Mutating an antibody against a HicB family antitoxin

A negatively charged glutamate sits on a helix of this target, between a leucine and a glutamine, close to a patch of strand surface bearing a tyrosine. The target is a type II toxin-antitoxin system HicB family antitoxin from Pirellulaceae, possibly a single domain of it. Every structure and binding effect here is a prediction, and nothing is measured.

Target: MSYYVIIETDQGYTIAGVREGSNAETAAQEAGGVLIDDARYHTLEQALNVLSAMPSPFPSKAMG

Starting antibody Fv: VH: QVQLVQSGAEVVKPGASVKVSCKASGYTYGDYDVHWVRQAPGQGLEWIGSIDNLFGFTNYAQKFQGRATLTVDTSISTAYMELSRLRSDDTAVYYCTRIDFIKGDRIRVWGKGTTVTVSS VL: DIVMTQTPLSLSVTPGQPASISCKSSQSLQSSNGINYLSWYLQKPGQSPQSLIYKASNRQSGVPDRFSGSGSGTDFTLKISRVEAEDVGVYYCGQSFDANYTFGSGTKVEIK

Predicted starting complex, target first:
């Protein structure tokens, strides 16, 4: 099954998608980041709920 | 304030297909799932499936697997739900819904619904 | 699929009085990080659904504070501290714990 993970990039925290047959480490590498933990989210909504509650070290959210 | 504008009512014959659109208007940047929910006359809410605008991942309720197809055209901020091999019990109002994260706030918005009537 | 059971199926409430709606799930909606993926919606007569509560107890922005959600795991409650005429409609709980979302059957709230 596909799932979502949270990664840290040089532009802040974001979400990577893990396609069926792949793994979280590969998805993080392809998106240019590193995993922040072992959590796996079943839906984008779940990942976004967690991401929105995280402290942001970057002003990227201020653009929206 | 995102608004979801759905396509107009449809009257179709059994066996045909219908494609309903859901266009986001207003400020539309960001990542989201679009969910499709229907409501038959006098009945409750029934989830059809979802699609994300970021990776294109889809999920379908088993009842609709193989009949429903969800797509997104991000260039025009529009999601689509196509339902094939229509039957009279597919008569319902079809809603789209999504969450927007605005200034760290989470707001779920719903379209106004698209009435699909399957009639001989 | 996760089955969502709402009670009661209907309520008739005197204006200004409290109302309480129960939602029970066939399995826990609580994730390992403690989040309960349970939402409450209101559908007023002739309208599309609108969201009231997410993550069991968080009010969506713009929802009056007379609405409150509580509960965890499998048992959840929506309370309206003082029912007003504009609160009339059908209330649904829904779960987003797994990818296959499901809803309760609804609770119709009327003013008597």
């Amino acid at each position: 099954m596909s799932y979502y993970v949270i990664i840290e990039t040089d532009q802040g925290y974001t979400i990577a998608g893990v396609r069926e047959g792949s793994n979280a480490e590969t998805a993080a590498q392809e998106a240019g980041g590193v995993l922040i933990d072992d959590a796996r989210y079943h839906t984008l909504e779940q990942a976004l709920n967690v991401l929105s509650a995280m402290p942001s070290p970057f002003p990227s959210k201020a653009m929206g | 304030q995102v608004q979801l504008v759905q396509s107009g009512a449809e009257v179709v014959k059994p066996g045909a297909s219908v494609k309903v659109s859901c266009k986001a208007s207003g400020y539309t940047y960001g990542d989201y799932d679009v969910h499709w929910v229907r409501q038959a006359p006098g009945q409750g809410l029934e989830w059809i499936g979802s699609i994300d605008n970021l990776f294109g991942f889809t999920n379908y309720a088993q009842k609709f697997q193989g009949r429903a197809t969800l797509t997104v055209d991000t260039s025009i901020s529009t999601a689509y739900m196509e339902l094939s091999r229509l039957r009279s019990d597919d008569t319902a109002v079809y809603y789209c819904t999504r969450i927007d994260f605005i200034k760290g706030d989470r707001i779920r918005v719903w379209g106004k619904g698209t009435t699909v009537t399957v009639s001989s | 699929d996760i089955v969502m059971t709402q009670t009661p199926l209907s309520l008739s409430v005197t204006p200004g009085q409290p109302a309480s709606i129960s939602c029970k799930s066939s399995q826990s909606l609580q994730s390992s990080n403690g989040i309960n993926y349970l939402s409450w919606y209101l559908q007023k007569p002739g309208q599309s659904p609108q969201s009231l509560i997410y993550k069991a107890s968080n009010r969506q922005s713009g929802v009056p504070d007379r609405f409150s959600g509580s509960g965890s795991g499998t048992d959840f409650t929506l309370k309206i501290s003082r029912v007003e005429a504009e609160d009339v409609g059908v209330y649904y709980c829904g779960q987003s714990f797994d990818a296959n979302y499901t809803f309760g059957s609804g609770t119709k709230v009327e003013i008597k």

H: marks the heavy chain and L: the light chain, while target residues have no prefix. Numbering is sequential along each chain. Each mutant is made from, and compared with, the best design so far, called the parent.

At the start, H:Arg106 and H:Arg108 form salt bridges with that glutamate, Glu45. H:Asp52, H:Phe55 and H:Phe57 of CDR-H2 gather around Tyr4, and the light chain meets Gln46.

1. What happens when H:Tyr27 goes to Asp and H:Phe55 to Leu? Result: predicted binding is about unchanged, and the parent stays. Position 27 in CDR-H1 has no lasting target contact in either form. Leucine at 55 keeps Tyr4, Gly17 and Arg19 but loses Ile15, Ala16 and the backbone hydrogen bond to Arg19. The pose shifts and H:Tyr32 reaches Thr14, Ile15 and Leu44, perhaps compensating for the smaller side chain.

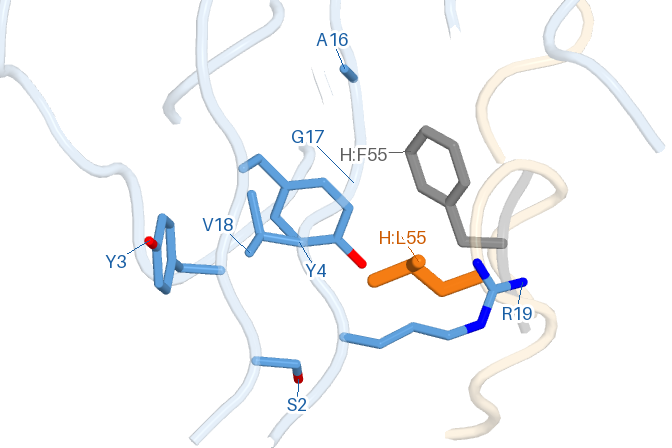
H:Phe55 to Leu near Tyr4, Gly17 and Arg19, with the old side chain gray, the new one orange and target residues blue. Dashes in these pictures mark polar contacts in a single prediction; the text goes by what most predictions agree on, which may be fewer bonds.

2. How does the light chain take L:Tyr37 to His with L:Tyr101 to Lys? Result: the mutant is a far poorer predicted binder and is dropped. In the parent, L:Tyr37 of CDR-L1 rests against Gln46, while L:Tyr101 of CDR-L3 touches Thr43 and hydrogen bonds to Glu45. The mutant cannot be placed reliably, so its contacts are unknown. Offering a positive charge near Glu45 is apparently not enough to replace these tyrosines.

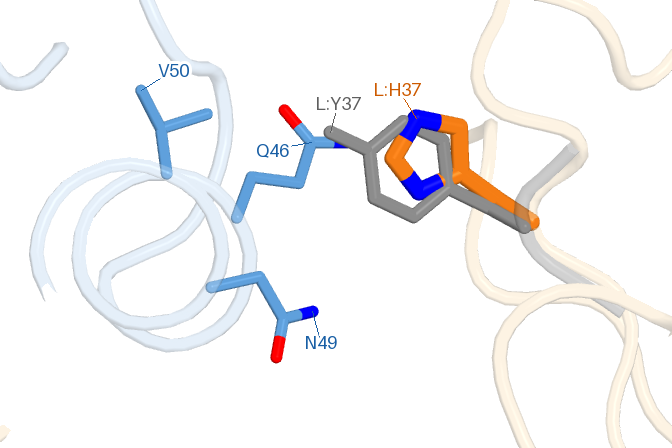
L:Tyr37 to His, laid onto the parent's pose, near Gln46, Asn49 and Val50.

3. What about H:Asp31 to Tyr together with H:Phe101 to Thr? Result: the two designs are level in silico, so the parent remains. Threonine at 101 in CDR-H3 gives up the ring's contacts with Leu48 and Ser52. Meanwhile tyrosine at 31 in CDR-H1 settles against Leu48, which the aspartate only grazed. One ring may be standing in for another over this hydrophobic side chain.

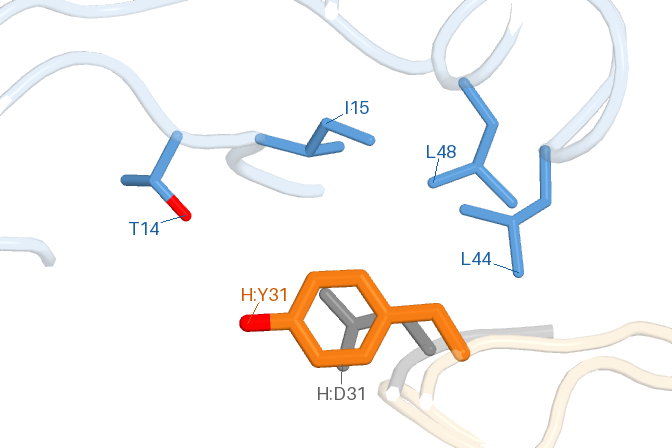
H:Asp31 to Tyr near Leu44 and Leu48.

4. Suppose H:Phe57 goes to Val and L:Tyr37 to Trp: what follows? Result: the predicted effect is negative, and neither mutation is kept. Tryptophan extends position 37 from Gln46 to Tyr41, Asn49 and Val50. Valine, however, only brushes Met1 and Tyr4, where phenylalanine covered Ser2, Tyr4, Gly17, Val18 and Arg19. The loss of that broad ring plausibly outweighs the light chain's gain.

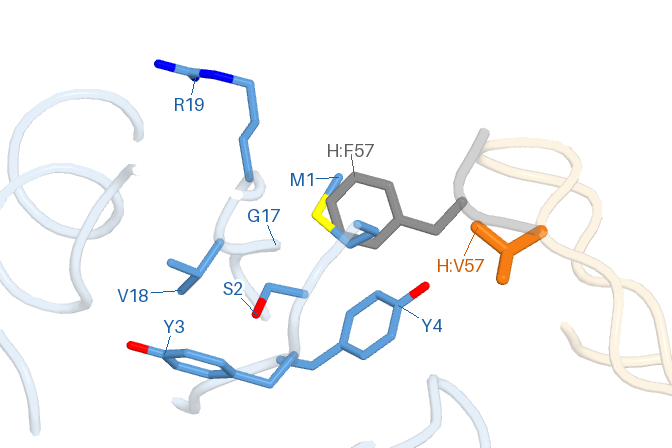
H:Phe57 to Val near Ser2, Tyr4, Gly17, Val18 and Arg19.

5. Where does H:Asp52 to Val, paired with H:Phe55 to Leu, lead? Result: the mutant underperforms badly in silico and is discarded. No dependable pose emerges. The parent's aspartate hydrogen bonds to Tyr4 and lies against Leu44. Since leucine at 55 is tolerated in mutant 1, suspicion falls on the valine, which is branched and nonpolar, although the combination could also be responsible.

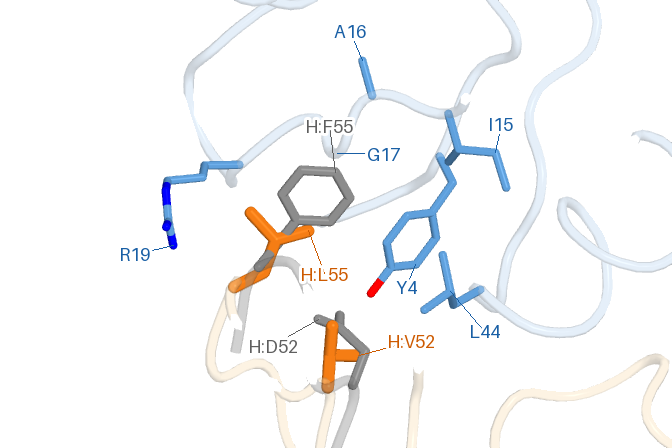
H:Phe55 to Leu and H:Asp52 to Val near Tyr4, Gly17 and Leu44.

6. What do H:Phe101 to Tyr and L:Ala99 to Tyr do? Result: this is a better predicted binder, and it becomes the parent. The heavy-chain ring trades Ser52 for Leu44 and Glu45 while keeping Leu48. In CDR-L3, tyrosine reaches Met1, whereas alanine only skimmed His42 and Thr43. L:Ile35 also meets Asn49, though H:Asp33 loses its hydrogen bonds to the helix backbone. Wider aromatic coverage may explain the gain, but neither mutation can claim it alone.

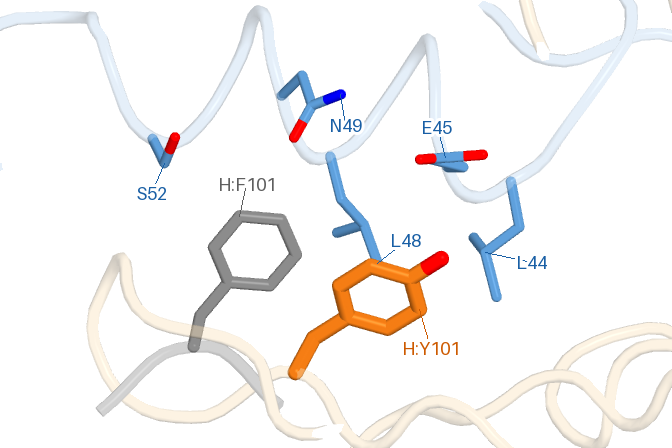
H:Phe101 to Tyr near Leu44, Glu45, Leu48 and Ser52.

7. How do H:Asp31 to Pro and L:Phe97 to Tyr fare? Result: together they are expected to hurt, and the parent stands. Proline gains contact with Leu48, and position 97 in CDR-L3 keeps its backbone hydrogen bond to Gln46. Elsewhere, H:Tyr101 slips off Leu44 and Glu45, and L:Ile35 leaves Asn49. A rigid proline may disturb the neighbouring loops, though the added hydroxyl at 97 cannot be excluded as a cause.

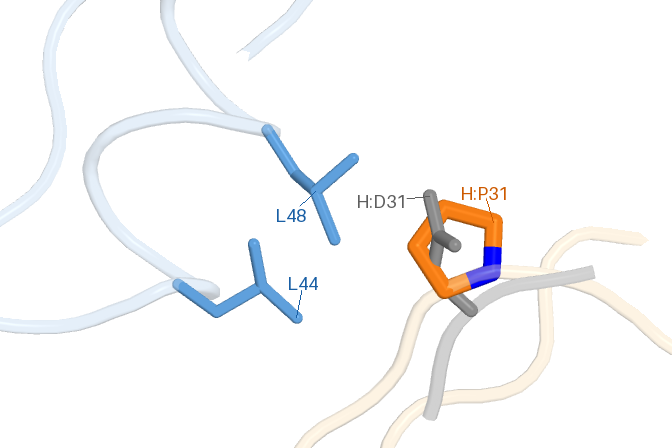
H:Asp31 to Pro near Leu44 and Leu48.

8. What comes of H:Tyr101 to Arg with H:Arg106 to Lys? Result: the mutant underperforms in silico and is set aside. Arginine at 101 keeps Leu48 but loses Leu44 and Glu45. Lysine at 106 hydrogen bonds to Asn49 in place of the salt bridge. Neither new positive group pairs with Glu45, and a flexible, charged side chain probably covers the helix leucines less well than a ring.

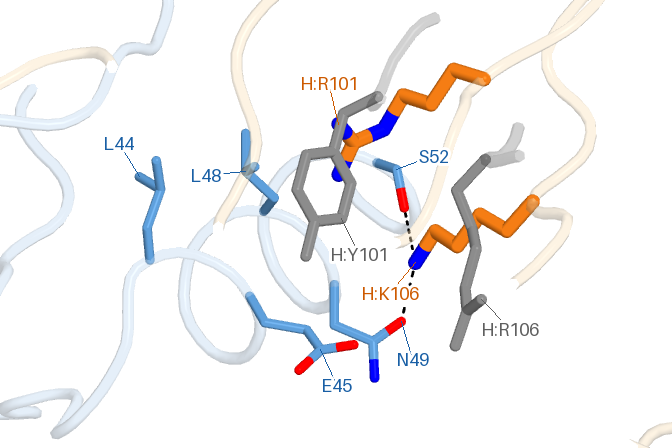
H:Tyr101 to Arg and H:Arg106 to Lys near Leu44, Glu45, Leu48 and Asn49.

9. And if H:Arg106 goes to Ser while L:Phe97 goes to Asn? Result: the predicted effect is positive, and both mutations enter the new parent. Serine makes no persistent contact, but H:Arg108 takes up the salt bridge with Glu45, suggesting that one arginine suffices. Asparagine retains the backbone hydrogen bond to Gln46 and adds another through its side chain, as amides readily do with each other. L:Asn33 also reaches Val50. The two mutations' shares cannot be separated.

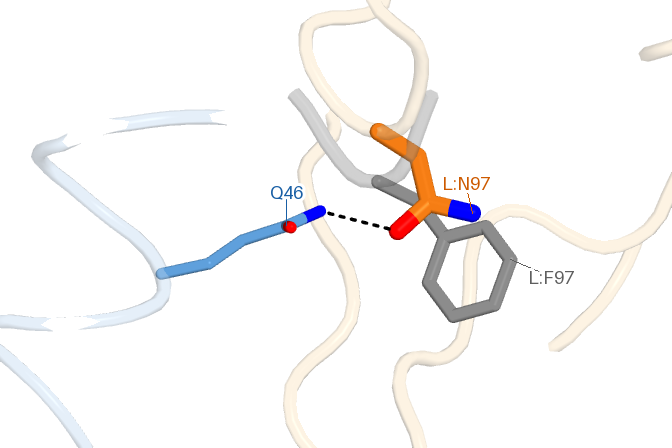
L:Phe97 to Asn beside Gln46.

10. What is the effect of H:Phe57 to Leu plus L:Ser32 to Met? Result: the pair is expected to hurt greatly and is not retained. Leucine keeps most of the ring's neighbours but loses Val18, and methionine in CDR-L1 finds Ala39 where serine grazed Tyr41. H:Phe55 loses its hydrogen bond to Arg19, and H:Tyr101 leaves Leu44 and Glu45. With mutant 4, this suggests that 57 prefers a ring, though the contacts hardly explain so large a drop.

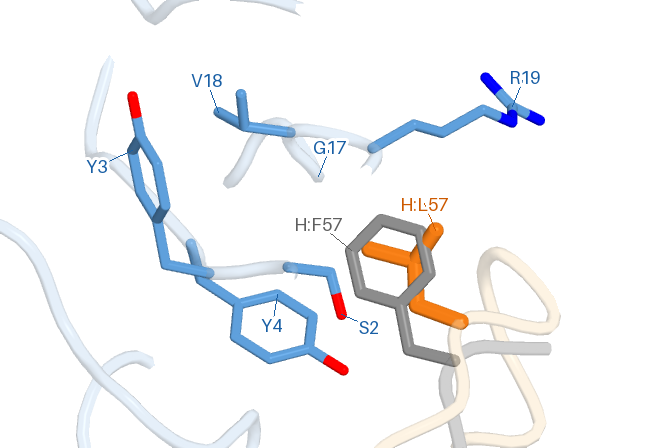
H:Phe57 to Leu near Tyr4, Gly17, Val18 and Arg19.

11. How does the interface respond to H:Tyr101 to Trp and L:Tyr99 to Ile? Result: the predicted effect is strongly negative, so the parent is kept. Isoleucine still touches Met1 and His42, as the tyrosine does in this parent. Tryptophan exchanges Leu44 for Asn49, while L:Ile35 loses contact with Asn49 and L:Tyr37 loses its hydrogen bond to it. The larger ring may be crowding the light chain's place on the helix.

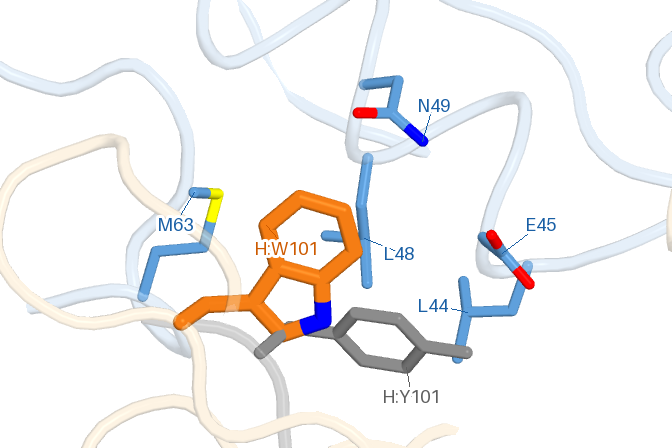
H:Tyr101 to Trp near Leu44, Glu45, Leu48 and Asn49.

12. What if CDR-H3 takes H:Tyr101 to Arg and H:Gly104 to Lys? Result: the mutant is a much poorer predicted binder and goes no further. Its placement is too uncertain for contacts to be read. It gives up the ring over Leu44, Glu45 and Leu48, as mutant 8 does. It also replaces a glycine that just reaches Ser52, and whose flexibility may help the loop turn.

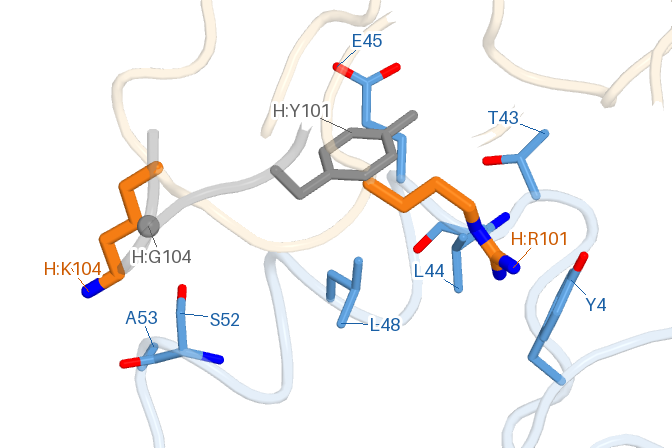
H:Tyr101 to Arg and H:Gly104 to Lys, laid onto the parent's pose, near Leu44, Glu45, Leu48 and Ser52.

13. What follows from H:Phe55 to Tyr and L:Asn97 to Gln? Result: these mutations are expected to hurt, and both are dropped. Tyrosine adds a hydrogen bond to the Gly17 backbone but loses Ile15. Glutamine keeps only the backbone bond to Gln46, perhaps because its amide sits too far out. The salt bridge from H:Arg108 to Glu45 also disappears. Even conservative mutations can rearrange contacts well beyond their own positions.

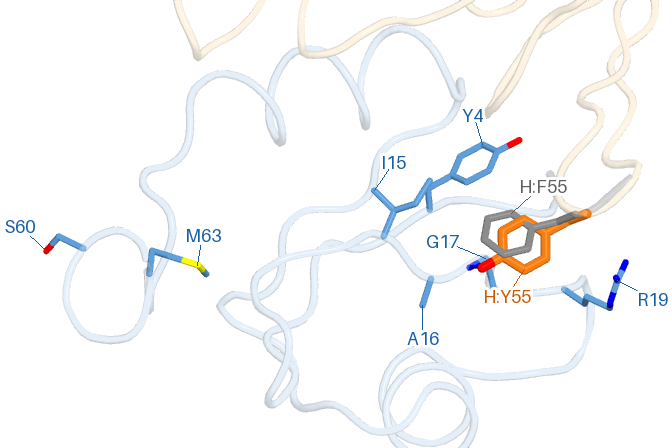
H:Phe55 to Tyr near Tyr4, Ile15, Ala16 and Gly17.

14. Take H:Arg108 to Glu with L:Tyr99 to Ala: what happens? Result: the mutant falls far short of the parent in silico and is discarded. The salt bridge to Glu45 is gone, alanine keeps His42 but loses Met1, and the antibody adopts a different pose. Repulsion between the two glutamates is a likely cause, though removing the light-chain ring may contribute.

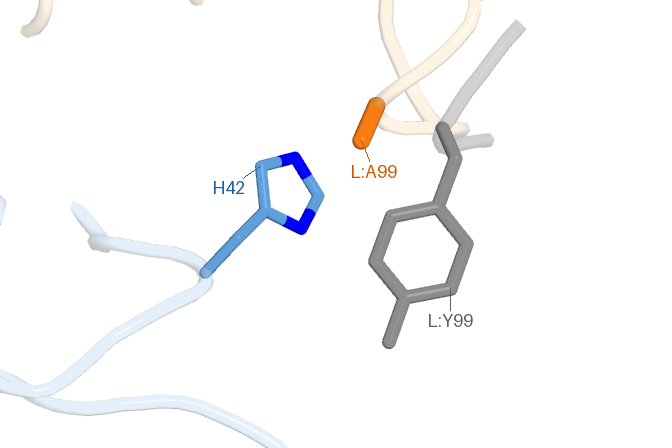
L:Tyr99 to Ala near His42, with the parent laid onto the new pose.

15. What do we get from H:Asp52 to Glu and L:Asn97 to Tyr? Result: the predicted effect is neutral, and the parent continues. The longer acid keeps the hydrogen bond to Tyr4 and reaches Leu44, which the aspartate no longer does in this parent. Tyrosine at 97 loses the side-chain bond to Gln46 while preserving the backbone one. A gain and a loss may be cancelling.

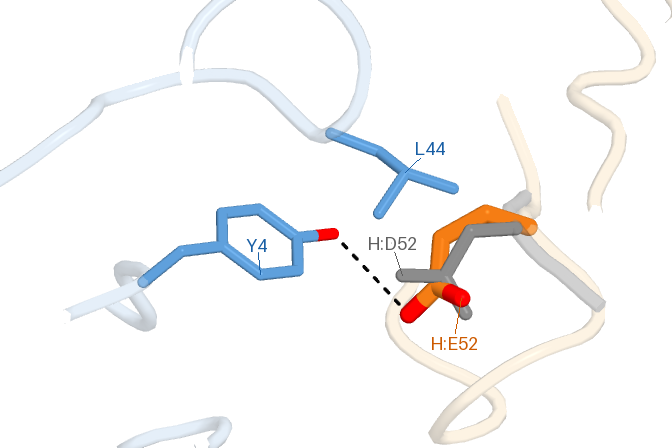
H:Asp52 to Glu near Tyr4 and Leu44.

16. How does H:Asp31 to Phe combine with H:Phe55 to Gln? Result: the predicted effect is heavily negative, and neither mutation survives. There is no trustworthy pose to inspect. The parent's aspartate is marginal to Leu44 and Leu48, whereas its phenylalanine covers Tyr4, Ile15, Ala16 and Gly17. Mutant 3 tolerates a ring at 31, so polar glutamine on this largely nonpolar patch is the likelier problem.

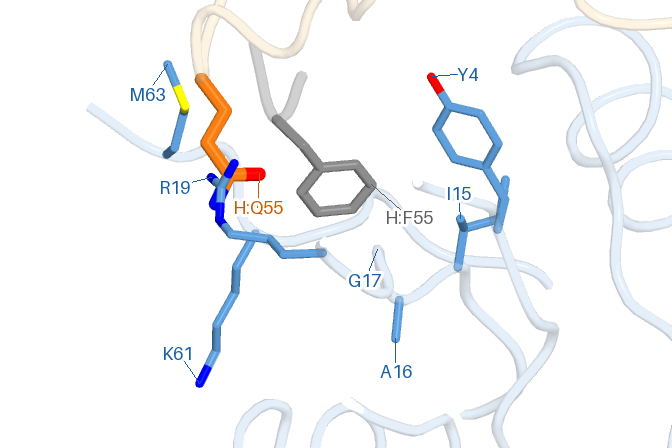
H:Phe55 to Gln, laid onto the parent's pose, near Tyr4, Ile15, Ala16 and Gly17.

17. What does H:Asp52 to Glu do alongside L:Ser31 to Phe? Result: the mutant outperforms the parent in silico, and both mutations are kept. Glutamate lies against Tyr4 and Leu44, this time without the hydrogen bond. Phenylalanine in CDR-L1 covers Tyr41 and Gln46, where serine scarcely met Gln46. Because the glutamate also appears in neutral mutant 15, the new ring is a plausible source of the gain, although it is never tested alone.

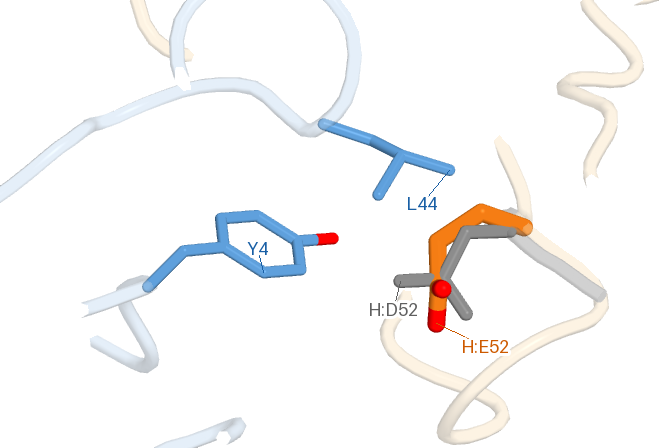
H:Asp52 to Glu beside Tyr4 and Leu44.

Mutant 17 is the best design overall, a far better predicted binder than the start, with a confidently modelled interface. It carries H:Asp52 to Glu, H:Phe101 to Tyr, H:Arg106 to Ser, L:Ser31 to Phe, L:Phe97 to Asn and L:Ala99 to Tyr.

Final design: VH: QVQLVQSGAEVVKPGASVKVSCKASGYTYGDYDVHWVRQAPGQGLEWIGSIENLFGFTNYAQKFQGRATLTVDTSISTAYMELSRLRSDDTAVYYCTRIDYIKGDSIRVWGKGTTVTVSS VL: DIVMTQTPLSLSVTPGQPASISCKSSQSLQFSNGINYLSWYLQKPGQSPQSLIYKASNRQSGVPDRFSGSGSGTDFTLKISRVEAEDVGVYYCGQSNDYNYTFGSGTKVEIK

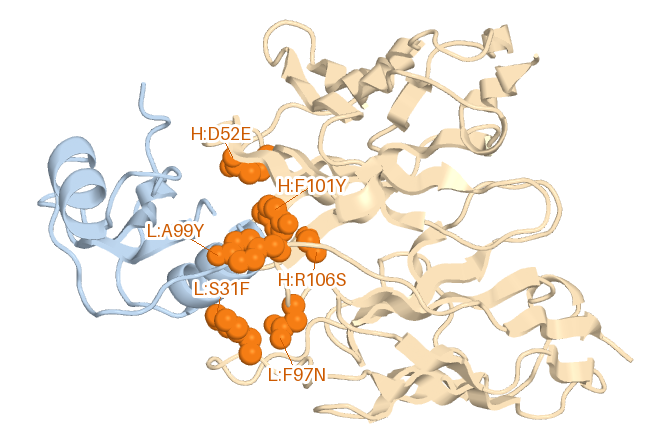
The whole final complex, with the target pale blue, the binder pale orange and side chains that differ from the start as orange spheres.

What does this target want from a binder? Since the mutations come in pairs, each preference is an inference. On the strand patch around Tyr4 and Gly17, the predictions favor phenylalanine at H:55 and H:57, with an acidic side chain at H:52. Leucine can be tolerated at H:55.

On the helix, they favor tyrosine at H:101 across Leu44, Glu45 and Leu48, and arginine at H:108 to pair with Glu45, while the arginine at H:106 is dispensable. From the light chain, they favor asparagine at L:97 to hydrogen bond with Gln46 and tyrosine at L:37 against Gln46 and Asn49. Rings at L:31 and L:99 extend the interface to Tyr41, Met1 and His42.

The predictions argue against aliphatic replacements at H:57, glutamine at H:55, valine at H:52, arginine or tryptophan at H:101, an acid at H:108, and replacing L:Tyr37 and L:Tyr101 together.